Scientist: The starting design is a 69-residue minibinder against 6-phosphogluconolactonase.

Target sequence: MTAPALVVVHPDKQAVADAGAARLVTALLDAQAQGRAPHVSLTGGSLGSAIIASLLELPAHTAVDWSTVSIWWGDERYLPAGDPDRNDTQNDAAGLDRLGLDQANVHRVPGPDASESAEESAARYSSTVRGSGGGEFDVMILGVGPDGHVASLFPGHPAQLTTDAIAVAVHDSPKPPPDRVSLTFECLSRSDRVWFLVAGADKAEAVRNGVAGAGPELSSAAQVHGIRETLWLVDADSASDLPD

Starting design: SPLEIIRYKNPEKGVVEMFIVKYILKLLAIPSEEERDELIQEVKEDVRENLGEEKAEEFERRMRGIFAR

How does it sit?

Colleague: Its strand pairs with the target's through backbone hydrogen bonds to target V7 and V9. Its first helix lies across target A22, T26 and A60, and its third reaches target L29 and D30. All structures and outcomes here are computed predictions, not measurements, and real binding may differ.

Scientist: Binder I66, in the third helix, rests against target L29. What does I66N do?

Colleague: The mutant is a far poorer predicted binder, with no reliable placement on the target. Polar asparagine is probably a poor partner for that greasy leucine.

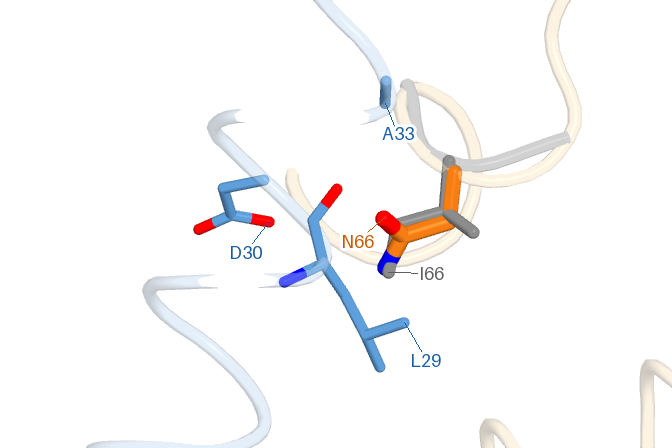
I66N overlaid on the earlier pose, with the old side chain gray, the new one orange and target L29, D30 and A33 blue. Here and below, any dashes link polar atoms that lie close in one sampled model; the discussion ignores those that don't recur across predictions.

Scientist: Binder loop residue P11 touches the target's own P11, and E17, in the binder's first helix, meets target A22, R23 and T26. What about P11D with E17R?

Colleague: It is predicted to bind far worse, and its position is uncertain. Arginine may repel target R23, but either swap could be responsible.

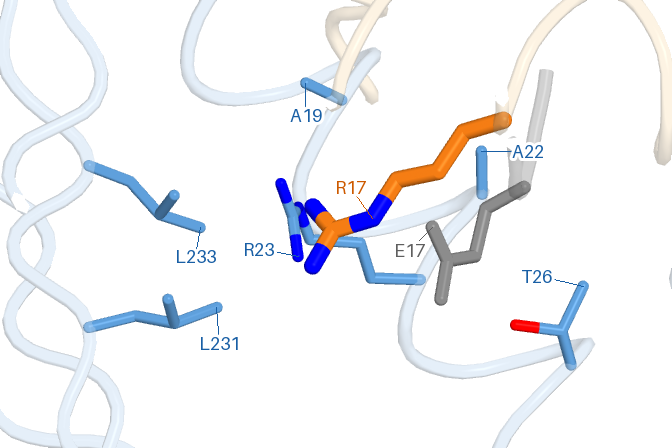
E17R overlaid on the earlier pose, near target A19, A22, R23 and T26.

Scientist: Binder R62, in the third helix, hydrogen-bonds to target T26 and forms a salt bridge with target D30. Suppose R62K comes with E17D, beside target R23?

Colleague: That makes a much poorer predicted binder, without a dependable pose. Both charges are preserved, so reach or shape probably matters at one or both positions.

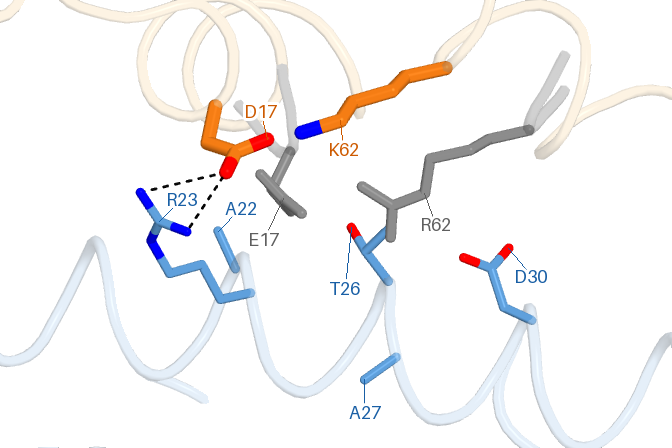
E17D and R62K with target A22, R23, T26 and D30.

Scientist: Binder Y8, just past the strand, touches target V8 and bonds to target V9's backbone. E38, in the binder's second helix, has no lasting contact. How do Y8F and E38K fare?

Colleague: This mutant is predicted to bind better and becomes the current lead, carrying both swaps. F8 keeps those contacts and adds target H10. Binder M18 gains target A19, while the two P11 residues separate. Dropping the hydroxyl may help the ring settle, but the surface charge reversal could also contribute.

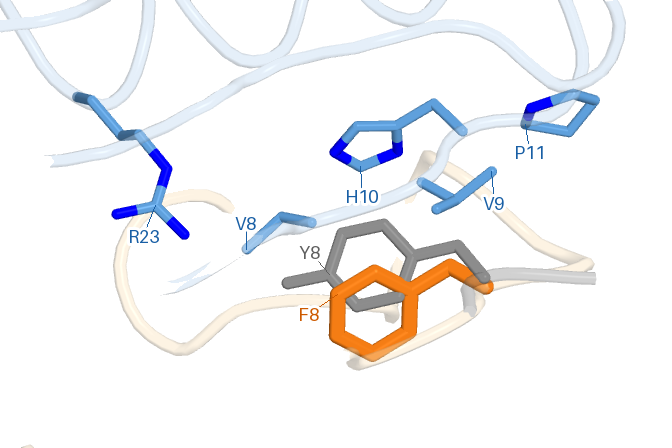
Y8F with target V8, V9, H10 and P11.

Scientist: In the binder's strand, I5 nestles against target V7 and P243. What happens with I5K?

Colleague: Predicted binding is far worse, and no trustworthy pose emerges. Those nonpolar neighbors would likely give lysine's charge nothing to pair with.

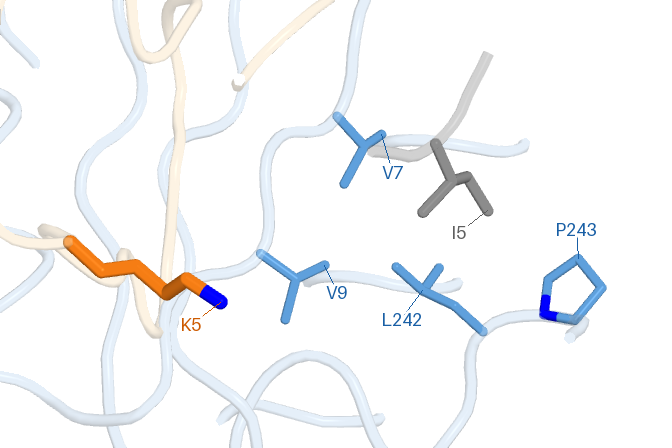
I5K overlaid on the earlier pose, among target V7, V9, L242 and P243.

Scientist: And F8T, replacing the binder ring that lies on target V8 and H10?

Colleague: It is predicted to bind about as well, so F8 stays. Threonine loses that packing but keeps the backbone bond and adds a hydrogen bond to target V9's backbone. The two P11 residues meet again. These gains may offset the missing ring.

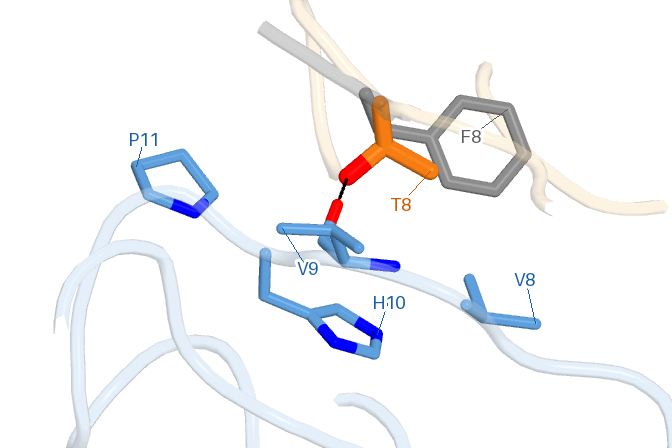
F8T with target V8, V9, H10 and P11.

Scientist: Binder I6 sits against target L6 and pairs with the backbone of target V7 and V9. What does I6R give?

Colleague: A far poorer predicted binder. Arginine keeps those contacts, yet binder P11, M18 and L25 lose target A15, A19 and A63, respectively. A long, charged side chain here may shift how the whole binder sits.

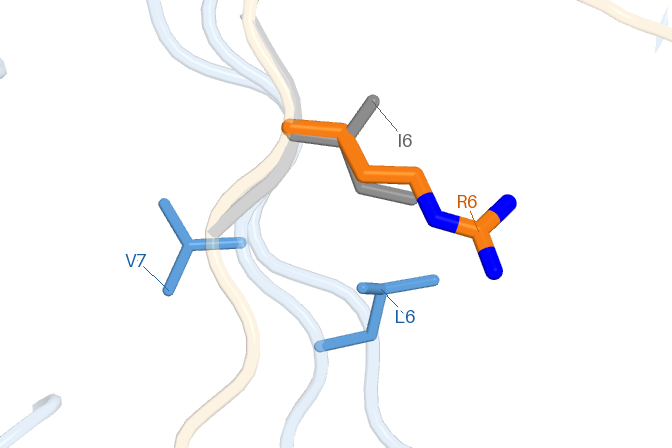
I6R with target L6 and V7.

Scientist: What about I6W with F8T, changing the side chains on target L6, V8 and H10?

Colleague: The pair is predicted to bind much worse. W6 still touches target L6 but loses its bond to target V9, and T8 only grazes the target strand. Binder E4's backbone bond moves from target V7 to A5. Since F8T alone is neutral, bulky tryptophan probably pushes the strands out of alignment.

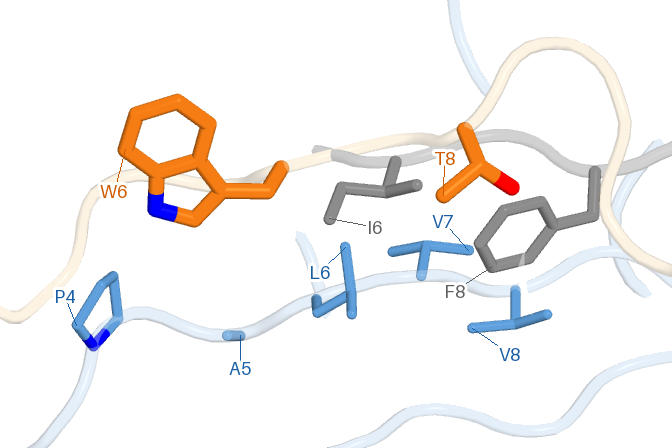
I6W and F8T near target A5, L6, V7 and V8, with the old binder overlaid on the new pose.

Scientist: L28, in the binder's first helix, touches target A63. How does L28I do?

Colleague: Predicted binding is essentially unchanged, and the current lead stays. Isoleucine hardly reaches target A63, suggesting that this contact matters little.

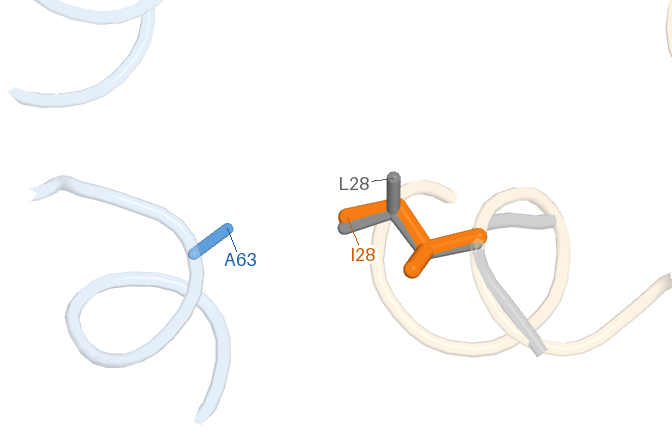
L28I beside target A63.

Scientist: The binder's terminal R69 hydrogen-bonds to the backbone of target A33. And R69Y?

Colleague: It is a comparable predicted binder and is not kept. Tyrosine leans on target A33 instead, perhaps trading one modest contact for another.

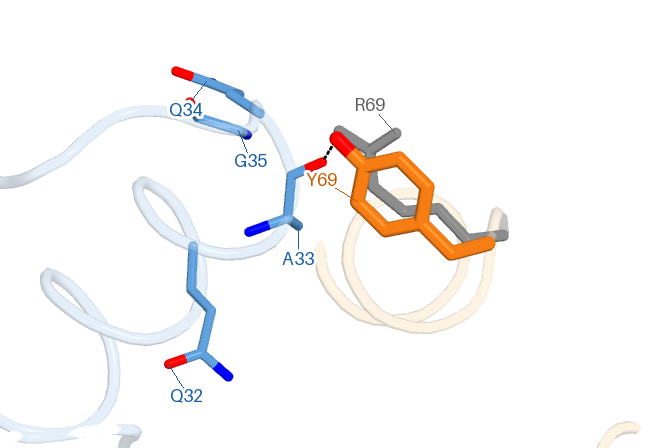
R69Y with target Q32, A33, Q34 and G35.

Scientist: Take F8L with E17L, where binder F8 covers target V8 and H10, and binder E17 meets target A22, R23 and T26.

Colleague: That mutant is predicted to bind far worse and cannot be placed with confidence. Losing the acid near target R23 is a plausible cause, though this pair cannot separate the two effects.

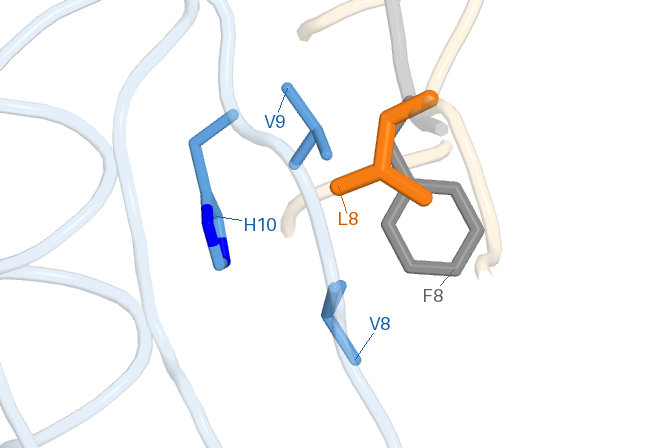
F8L with target V8, V9 and H10.

Scientist: Binder E4 touches target L6 and bonds to target V7's backbone, while binder P11 now rests on target A15. What comes of E4F with P11F?

Colleague: A much poorer predicted binder, with no clear pose. The large rings may crowd the interface, or the loop may need proline's stiffness.

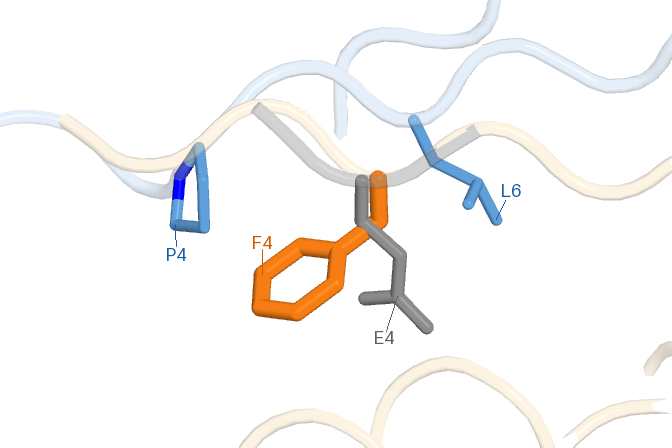
E4F with target P4 and L6.

Scientist: A68, in the binder's tail, makes no consistent target contact. What about A68K?

Colleague: It is predicted to bind much the same and is not carried forward. Lysine finds no steady partner either, which likely explains the indifference.

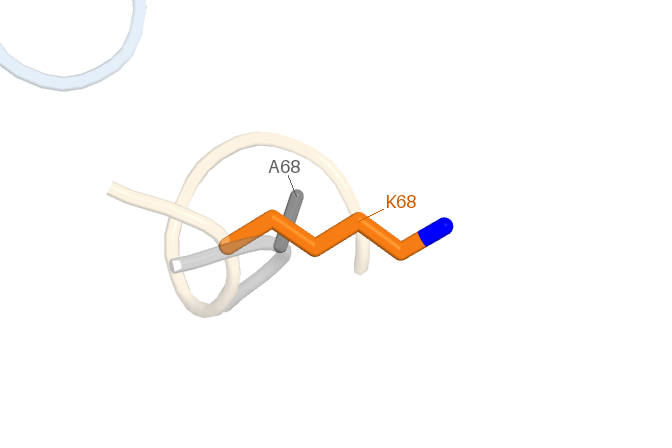
A68K, with no target residue close enough to draw.

Scientist: Suppose E4P, at the pairing with target V7, joins R62Y, at the links to target T26 and D30?

Colleague: The mutant is predicted to bind far worse, and its placement is unresolved. Proline lacks the backbone NH used in strand pairing, and tyrosine cannot form the salt bridge, so either could do the damage.

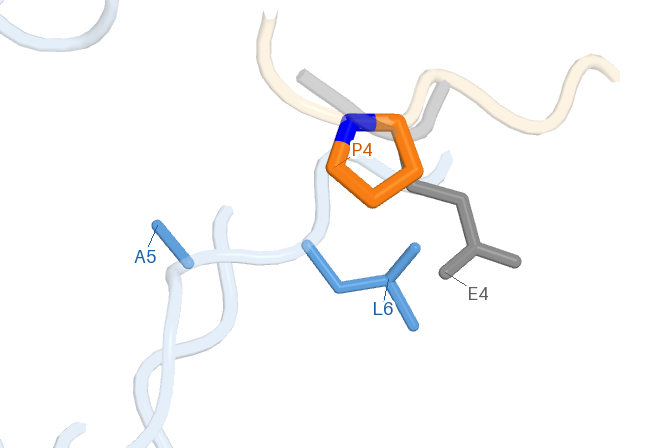
E4P with target A5 and L6.

Scientist: In the current lead, loop residue V15 only brushes target R23. What does V15S do?

Colleague: It gives a better predicted binder, which becomes the current lead. Serine also just skims target R23, but binder E17 now forms a salt bridge with that arginine, and the two P11 residues touch. Binder F8 loses its backbone bond to target V9, and binder M18 leaves target A19 and A22. A small polar neighbor may make the charge pairing easier.

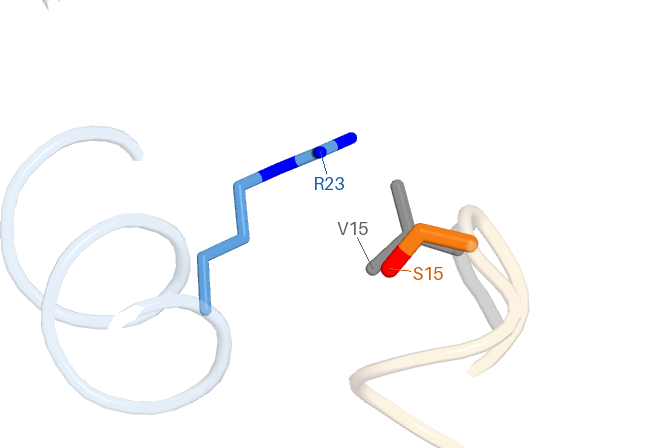
V15S beside target R23.

Scientist: So binder E17 has that salt bridge, plus packing against target A22, R23 and T26. How does E17Y compare?

Colleague: It is predicted to bind worse. Tyrosine retains the packing but not the salt bridge, and binder I20 and R62 lose their contacts with target T26. Those losses apparently outweigh binder F8 regaining its bond to target V9 and binder L28 reaching target A63.

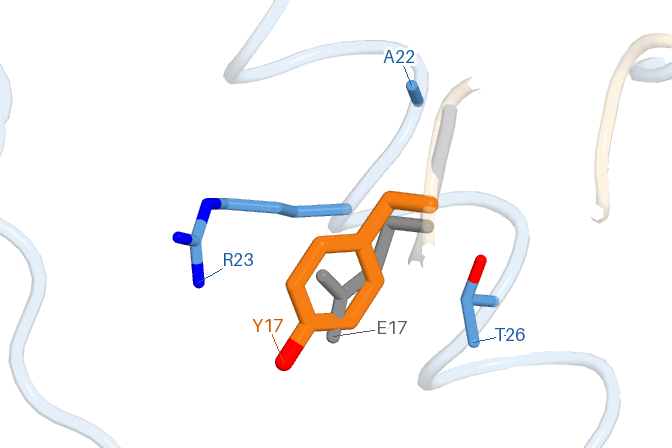
E17Y with target A22, R23 and T26.

Scientist: And E17L, replacing the same glutamate?

Colleague: This one is a far poorer predicted binder. Leucine touches target R23 and T26 but loses target A22 and the salt bridge. Binder F8 and V21 lose target H10 and V25, respectively, though binder I24 and L28 gain target A63. Giving up both charge and some packing may be why leucine fares worse than tyrosine.

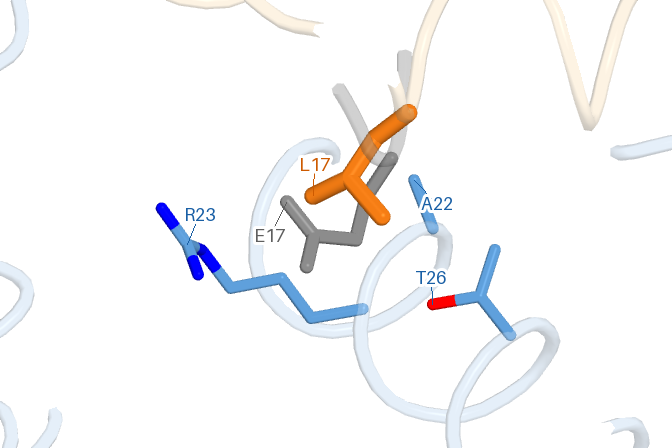
E17L with target A22, R23 and T26.

Scientist: Binder F8 currently lies on target V8 and H10, without the backbone bond to target V9. What happens with F8V?

Colleague: The mutant is predicted to bind better and becomes the current lead. Valine gives up the ring's packing and restores that backbone bond. Its branched side chain favors an extended backbone, which may help the pairing. Similarly branched threonine is only neutral before V15S, though, so the explanation is tentative.

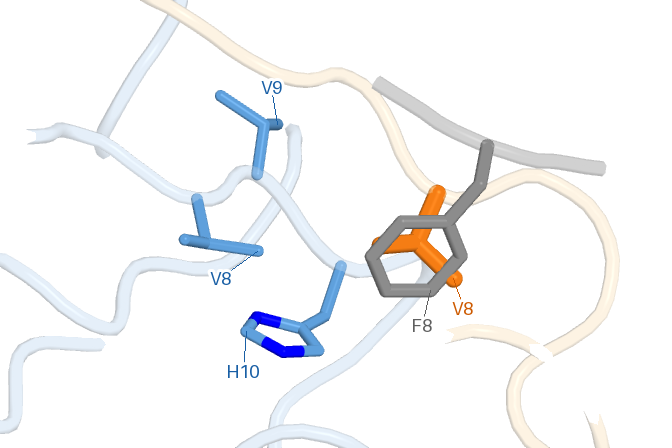
F8V with target V8, V9 and H10.

Scientist: Which design comes out best overall?

Colleague: That one, a far better predicted binder than the start, with a confidently modelled interface. Relative to the start, it carries Y8V, V15S and E38K.

Final design: SPLEIIRVKNPEKGSVEMFIVKYILKLLAIPSEEERDKLIQEVKEDVRENLGEEKAEEFERRMRGIFAR

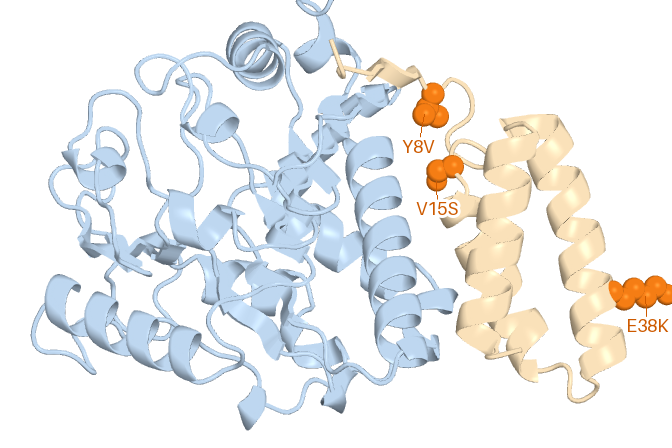
The whole final complex, with the target pale blue, the binder pale orange and the side chains changed by Y8V, V15S and E38K as orange spheres.

Scientist: What does this target want from a binder?

Colleague: The predictions favor a well-aligned strand, with binder positions 4, 6 and 8 bonding to the backbone of target V7 and V9. Branched nonpolar side chains suit this stretch: binder I5 against target V7, L242 and P243, binder I6 against target L6 and V8, and valine at position 8, where no ring is needed.

On the helices, they favor binder E17 paired with target R23, with serine nearby at 15, and nonpolar I66 on target L29. Binder R62 links target T26 and D30, though it is never swapped alone. Binder I20, V21, I24 and L25, all unvaried, supply greasy packing around target A22, T26 and A60.

The predictions argue against charge at binder position 5, charge or great bulk at 6, losing the glutamate at 17 and a polar residue at 66. Positions 28, 68 and 69 tolerate the swaps tried, with no predicted gain.